# Minibinder variants against a type II haloacid dehalogenase

The target is haloacid dehalogenase type II from unclassified Candidatus Rokubacteria.

Target sequence: MVDPRATACFNEQTASQTRVTPFIVSFDVYGTLVDVRGGSRDAFAAILRAVGAPQLDVLEFWEHWEAANIRRYWQPYRPYREICRASLEETFHHFGLRGDPDLIRHYFDAFPRFRRFDDVDETLDHLSGRVRLALVSNIDDDLLAVTELGRRFDVLCTAERARGYKPDGTLFRFLLRHGEADRTRLLHCGQSQRTDMVGAKPLGITVAWINRRGLALASDVPKPDHEFRDLRPLPGLLRARPD

Starting binder sequence: MSESEKEILKRLAIKKFLKSTVFMFKYLKKQLEVIAEYVIAGMLSDEEFKANLDHFIRNVKETLEDIEDFKKEI

Structure prediction before any mutation:
């Protein structure tokens, strides 16, 4: 069997060696294409009920847990599920809670129900066939497989396949090396300041920040090349692009 | 393209590369700070600490490769 990491990022390699590499638009998935924040609320409320803390602010708990994940993305590769579990254990400790970190399964069980945002299908339909579409996601392959993406993508770059995460450069370098992605012909689209912009900008990748929540850019995060509230501006942006 | 236009494009490419590289070194520094925090908190075994340093070293080496590749291109 061919190495899945090599296969996921290799396509048209022979063709690209003899002509201009096709333009690639890469996407973060969770929070960019599918509503992980909205889709996870009930799961984290259930976790808090199970540990006797139903009165805790679900958002505050989620934000601590998410920050713990982001710190772990800088560490040597571990499966996404293991990172999420360890982060839950740390978050329980932070809030003075006693709980089984295996309660994180409530979050994983929600993945098939994450819904695409309203703009996604129409926008990607406009791009399909004109550019190559790639995914660049901090995720395990089996969780991605149950996520309702609504289409196939030309290139799949997951943390599992790359054996590493955004933002430390591992996953974006995997895209560049194995996806036949030329930095000058690549646009990365993502919602996360701490993974998409921090991961892509230091490698010279052009980034569109998909700022669905209208957040202010943190002072320690590199400035994106574009900022949009959703994906709808992408077709116009790409038509205006020279070559 | 005129020689003046080629020189302008070269200077813009250098500026973009150096700006990106500065950001990379800022995040390599942050990676070390996170490792230190975890050590102080007692969250890493000796074996895990060494694995974290190996991972950091790999990221530094890849950054050096990027710098060397850019140097060859200009």
């Amino acid at each position: 069997m061919v190495d899945p990491r090599a296969t996921a990022c290799f396509n048209e390699q022979t063709a690209s060696q003899t002509r201009v590499t096709p333009f690639i638009v890469s996407f973060d998935v969770y929070g960019t294409l599918v509503d992980v924040r909205g889709g996870s609320r009930d799961a984290f409320a259930a976790i808090l009920r199970a540990v006797g803390a139903p009165q805790l602010d679900v958002l505050e708990f989620w934000e601590h847990w998410e920050a713990a994940n982001i710190r772990r993305y800088w560490q040597p590769y571990r499966p996404y599920r293991e990172i999420c579990r360890a982060s839950l254990e740390e978050t329980f400790h932070h809030f003075g809670l006693r709980g089984d970190p295996d309660l994180i399964r409530h979050y994983f069980d929600a993945f098939p129900r994450f819904r695409r945002f309203d703009d996604v299908d129409e926008t990607l339909d406009h791009l399909s066939g004109r550019v190559r579409l790639a995914l660049v996601s901090n995720i395990d392959d089996d969780l991605l497989a149950v996520t309702e993406l609504g289409r196939r993508f030309d290139v799949l770059c997951t943390a599992e396949r790359a054996r590493g995460y955004k933002p430390d450069g591992t996953l974006f370098r995997f895209l560049l090396r194995h996806g036949e992605a030329d930095r000058t012909r690549l646009l990365h689209c993502g919602q996360s300041q701490r993974t998409d912009m921090v991961g892509a900008k230091p490698l010279g990748i052009t980034v569109a920040w998909i700022n669905r929540r209208g957040l202010a850019l943190a002072s320690d995060v590199p400035k994106p090349d574009h900022e949009f509230r959703d994906l709808r501006p992408l077709p116009g942006l790409l038509r205006a692009r020279p070559d | 393209m005129s020689e003046s236009e080629k020189e302008i494009l070269k200077r813009l490419a250098i500026k973009k590369f150096l700006k990106s590289t500065v950001f990379m070194f800022k995040y390599l520094k942050k990676q070390l700070e996170v490792i230190a925090e975890y050590v102080i908190a007692g969250m890493l075994s000796d074996e895990e600490f060494k694995a974290n340093l190996d991972h950091f070293i790999r990221n530094v080496k890849e950054t050096l490769e990027d710098i060397e590749d850019f140097k060859k291109e200009i």

All structures and outcomes here are computed predictions, and none has been tested by experiment.

## Target Asp168 and the surface around Trp74

The N59F mutant's predicted grip on the target is about as tight as that of the starting design, which stays the template (the best design so far, on which each mutant is built). On binder helix 2, Asn59 only grazes target Asp168, Thr170 and Arg173, while Phe59 rests against Asp168. A nonpolar ring probably has little to gain beside a carboxylate.

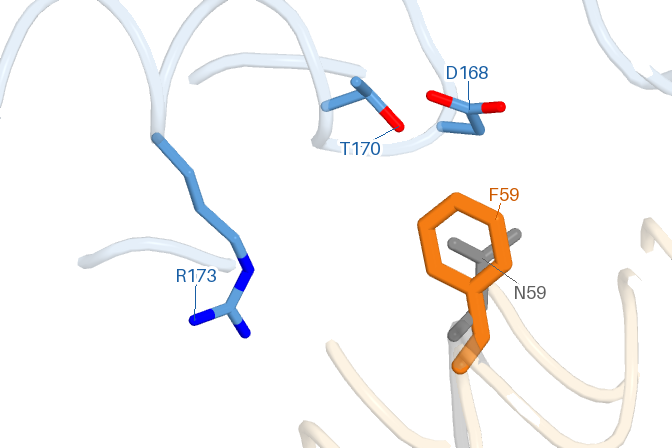
N59F beside target Asp168, Thr170 and Arg173, with the old side chain in gray, the new one in orange and target residues in blue. Throughout, dashed lines are the polar contacts of just the one model drawn; the discussion ignores those that don't recur across predictions.

Predicted affinity for the target after Q31F is reduced, and the replacement is dropped. Gln31, on binder helix 1, lies against target Trp74 and hydrogen-bonds to its backbone. Phenylalanine's side chain cannot make that bond, which may explain the loss, but the mutant cannot be placed reliably on the target, so its contacts are unknown.

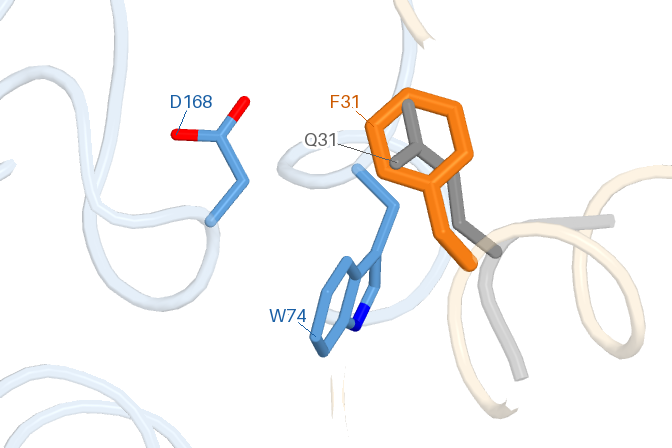
Q31F with target Trp74 and Asp168.

Swapped into the template, M43L does not appreciably alter modelled binding and is not kept. Met43, in the binder's loop, only brushes target Arg72 and Glu90, and Leu43 makes no lasting contact. There seems to be little interaction here to lose.

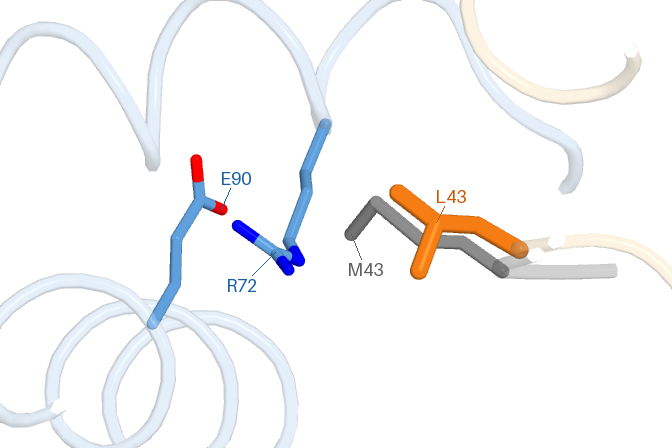
M43L near target Arg72 and Glu90.

Checked in silico, Y38F looks like a large upgrade in binding, and this mutant becomes the template. Tyr38, on binder helix 1, lies against target Arg71, whereas Phe38 reaches Arg71, Arg72 and Gln75. Binder Val34 also gains contact with target Trp74. The replacement removes only a hydroxyl, which plausibly lets the ring settle against the methylene groups of these long polar side chains without burying a polar group of its own.

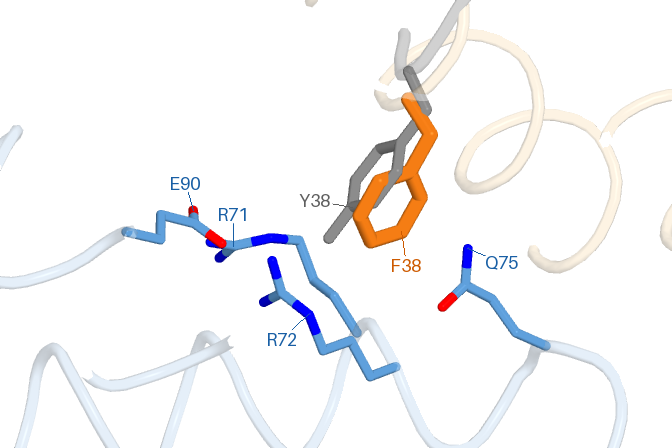
Y38F among target Arg71, Arg72, Gln75 and Glu90.

## The target's Pro202 patch and the charges at Asp168 and Arg173

Once E62N is introduced, the predicted interaction persists essentially unaltered, so the template keeps Glu62. This binder helix 2 residue forms salt bridges with target Arg173 and Arg177. Asn62 loses both but still lies against Arg173. The bridges may be worth little overall, as is common when water competes for the charges.

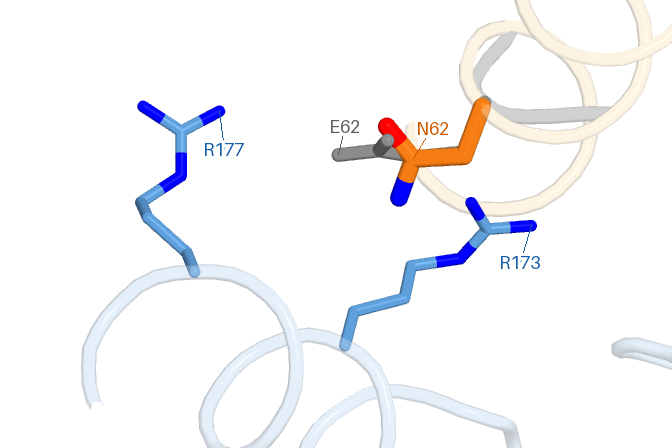
E62N facing target Arg173 and Arg177.

The F23V mutant's modelled hold on the target is neither clearly tighter nor looser, and Phe23 stays. At this position on binder helix 1, both side chains touch target Pro202 and Pro222, although with valine, binder Tyr27 loses contact with Pro202. A small aliphatic group apparently serves these prolines about as well as an aromatic ring.

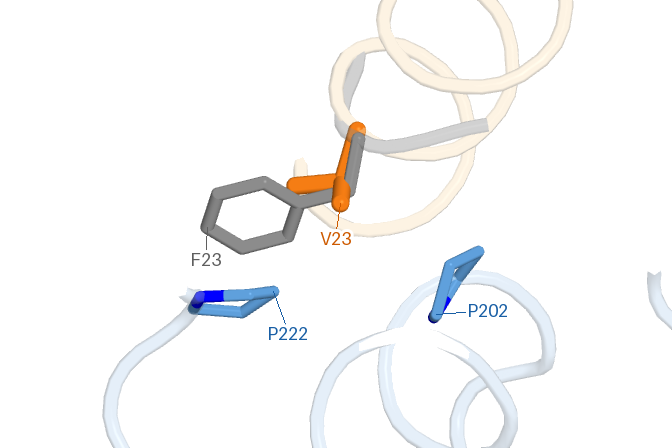
F23V against target Pro202 and Pro222.

Computed affinity after M24Q is improved, and the replacement joins Y38F in the template. Met24, on binder helix 1, rests on target Pro202 and Leu203. Gln24 gives up Leu203 but stays against Pro202, and it adds hydrogen bonds to the Pro202 backbone and to target Arg173. Glutamine has much the same reach as methionine, and its amide can both donate and accept hydrogen bonds, which likely suits a site between a backbone carbonyl and an arginine.

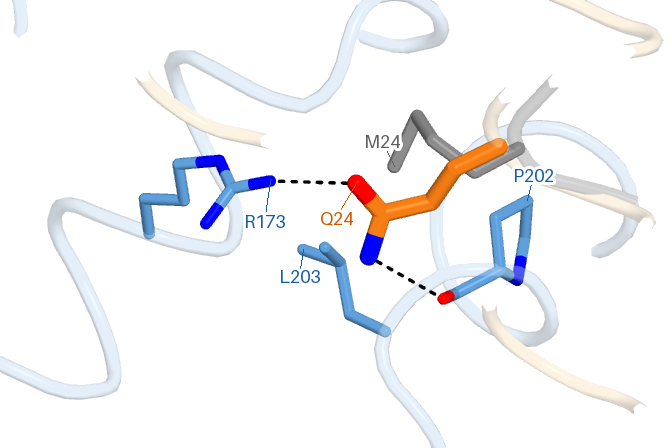
M24Q with target Arg173, Pro202 and Leu203.

Placed in the template, H55R impairs predicted binding and is discarded. His55, on binder helix 2, sits against target Gln75 and Pro76 and hydrogen-bonds to Asp168. Arg55 instead contacts target Arg163 and bonds to its backbone, and the binder shifts. Among other changes, binder Tyr27 trades its hydrogen bond to the backbone of target Asp220 for one to that of Val198. Arginine may be too long for the niche that histidine fills.

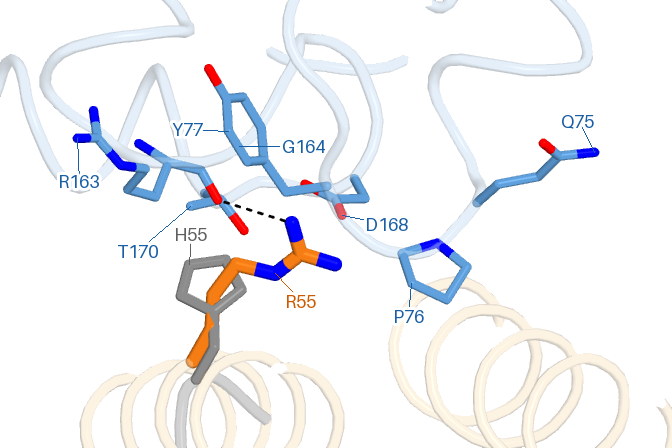
H55R, with the old binder laid onto the new pose, near target Gln75, Pro76, Arg163 and Asp168.

By computation, F23L looks like a step up in binding, and it is carried forward with Y38F and M24Q. Binder Leu23 keeps the contacts that Phe23 makes with target Pro202 and Pro222 and adds Lys201. Since valine only matches phenylalanine, shape seems to matter more than size. Leucine reaches farther than valine and may fit this surface better than a flat ring.

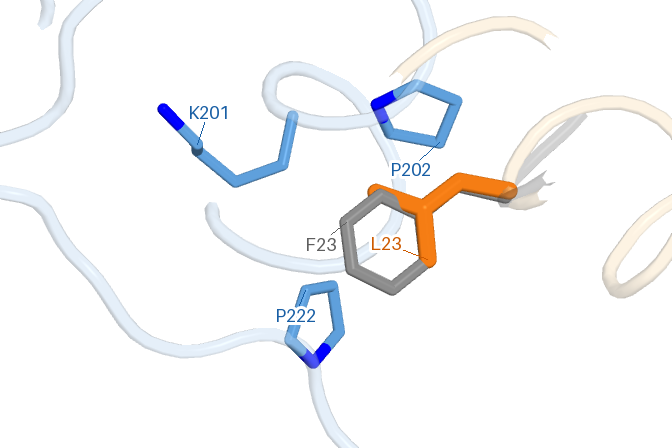
F23L against target Lys201, Pro202 and Pro222.

With N59K in place, the modelled interaction stays at about the same strength, and the template retains Asn59. In the current template, binder Asn59 hydrogen-bonds to target Asp168. Lys59 lies against Asp168, forms a salt bridge with it, and hydrogen-bonds to its backbone and to target Thr170, while binder His55 loses touch with target Gln75. The cost of ordering a flexible lysine and stripping away its water may offset the added bonds.

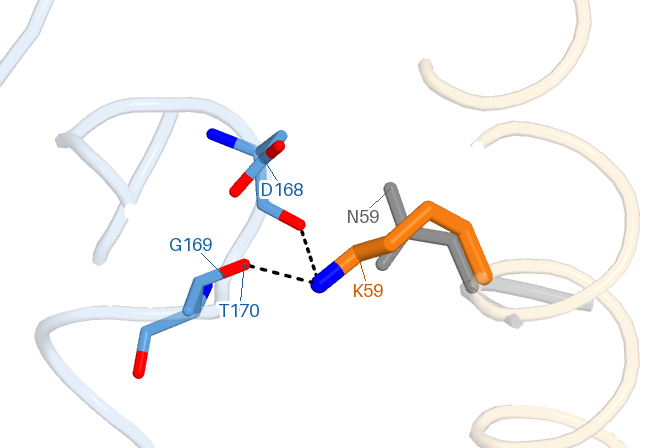
N59K beside target Asp168, Gly169 and Thr170.

The Q24F mutant's predicted grip is far looser than the template's, so Gln24 stays. Binder Phe24 touches target Arg173 and Pro202 but cannot make glutamine's hydrogen bond to either. Binder Lys26 also loses its bond to the backbone of target Asp220. Methionine and phenylalanine both fall short of glutamine, which suggests that this site rewards hydrogen bonding over nonpolar bulk.

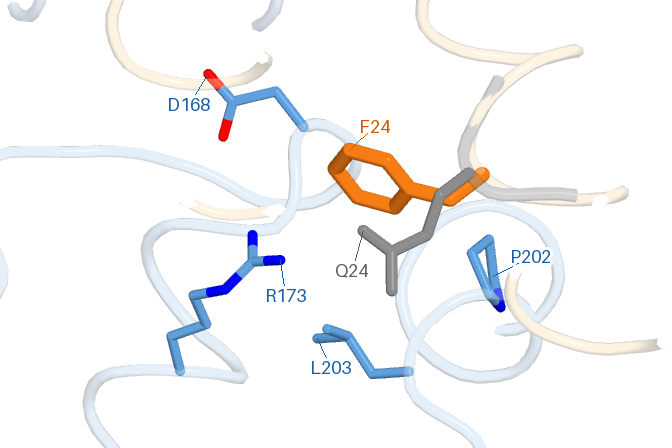
Q24F with target Asp168, Arg173, Pro202 and Leu203.

Expected affinity after L23D is reduced, and the template keeps Leu23. Of leucine's three target partners, Lys201, Pro202 and Pro222, binder Asp23 retains only Pro202. Binder Ser20 trades its packing against Pro202 for a hydrogen bond to that residue's backbone, and binder Lys26 again loses its bond to target Asp220. A short, charged side chain is probably a poor cover for nonpolar proline rings.

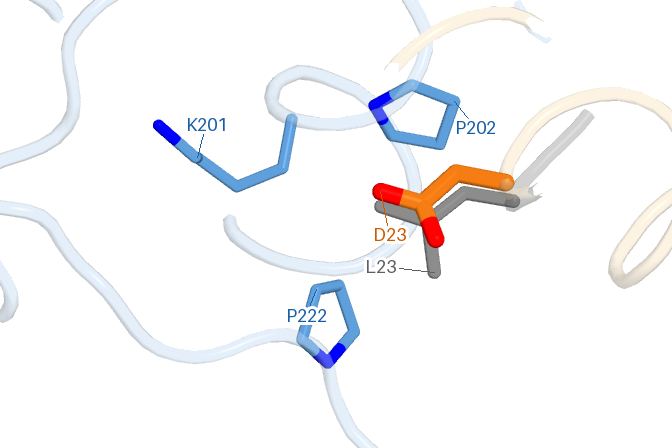
L23D near target Lys201, Pro202 and Pro222.

## Along the binder's helices and connecting loop

Introduced into the template, V34A weakens computed binding and is not kept. Val34, on binder helix 1, leans on target Trp74, while Ala34 has no stable contact. Binder Lys30 also comes away from Trp74, and binder Phe38 from target Arg71 and Arg72. Valine's branched side chain appears to support the packing of its neighbours as well as contributing its own.

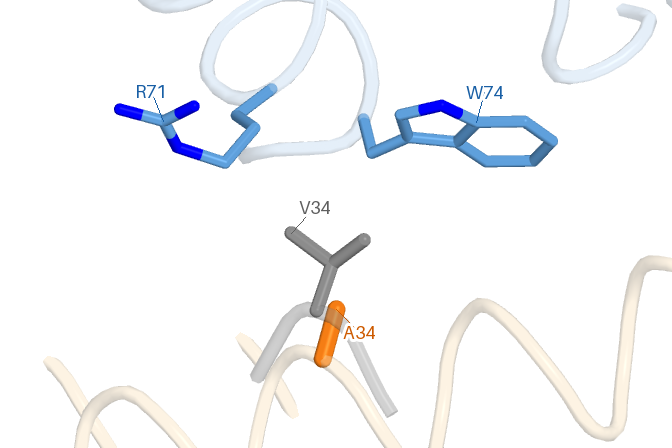
V34A beside target Arg71 and Trp74.

In silico, M43W looks like a wash for binding, and Met43 stays. In the current template this binder loop residue touches target Glu90, and Trp43 does the same without finding another partner. Leucine also makes little difference, so the position seems indifferent to which of these hydrophobic side chains it carries.

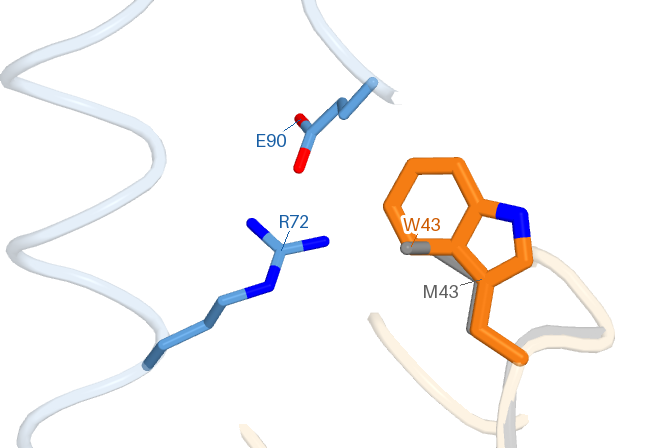
M43W near target Arg72 and Glu90.

Once S20M is made, the predicted interaction carries on much as before, and the template is unchanged. Ser20, on binder helix 1, touches target Pro202, whereas the longer Met20 lies against Leu203 and Gly204 instead. This looks like an exchange of contacts of similar worth.

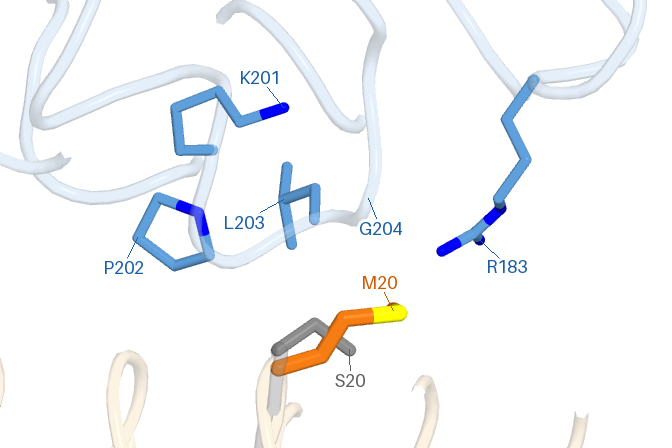
S20M with target Arg183, Lys201, Pro202, Leu203 and Gly204.

Made again on the template that now carries Leu23, the H55R mutant has a far looser predicted grip and is discarded. Binder Arg55 gives up histidine's contacts with target Gln75, Pro76 and Asp168, touching Arg163 and Thr170 instead and bonding to the Arg163 backbone. The pose shifts, binder Leu23 leaves target Lys201, and binder Lys26 and Tyr27 lose their bonds to the backbone of target Asp220. On both templates, this helix 2 replacement disturbs helix 1. The penalty may be larger here because the shift also undoes the contact that leucine adds.

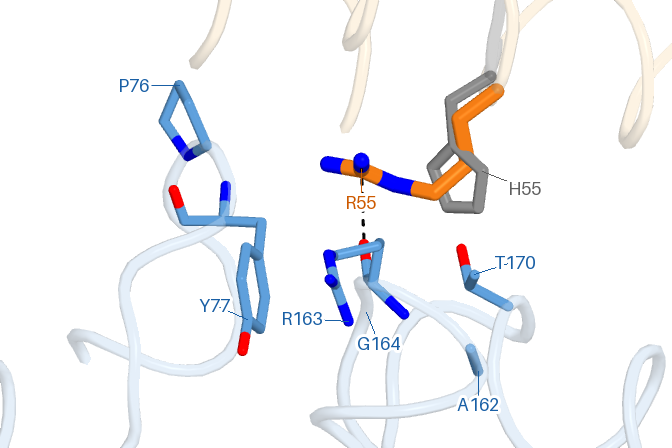
H55R, with the old binder laid onto the new pose, near target Pro76, Tyr77, Arg163 and Thr170.

## The whole interface

The best design carries F23L, M24Q and Y38F. It is predicted to bind far better than the starting design, and its interface is modelled with confidence.

Final binder sequence: MSESEKEILKRLAIKKFLKSTVLQFKYLKKQLEVIAEFVIAGMLSDEEFKANLDHFIRNVKETLEDIEDFKKEI

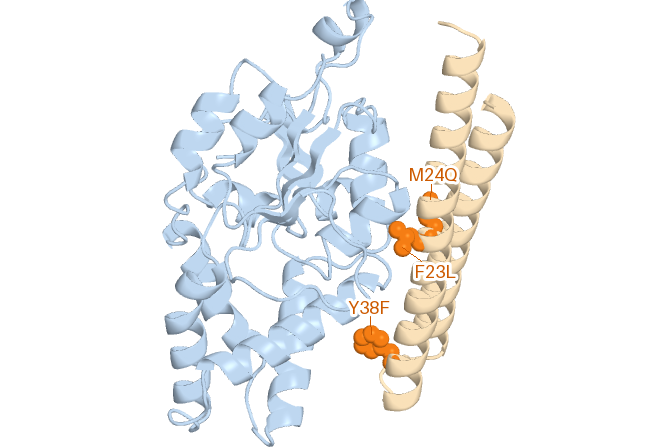
The final complex, with the target in pale blue, the binder in pale orange and the side chains that differ from the start as orange spheres.

The predictions favor a binder whose helix 1 spans two patches of the target. At the Pro202 patch, they favor a medium-sized aliphatic side chain at binder position 23, best supplied by leucine, and a glutamine at 24 that bonds to both target Arg173 and the Pro202 backbone. At the patch from target Arg71 to Gln75, they favor binder Phe38 over tyrosine, with binder Val34 packed against target Trp74 and binder Gln31 bonded to its backbone. Binder Tyr27 touches both patches, though no mutant tests it. On helix 2, they favor keeping His55 against target Gln75, Pro76 and Asp168.

The replacements tried at binder positions 20, 43, 59 and 62 change predicted binding little, even when salt bridges come or go. The choices to avoid, according to the predictions, are aspartate at 23, nonpolar bulk at 24, phenylalanine at 31, alanine at 34 and arginine at 55.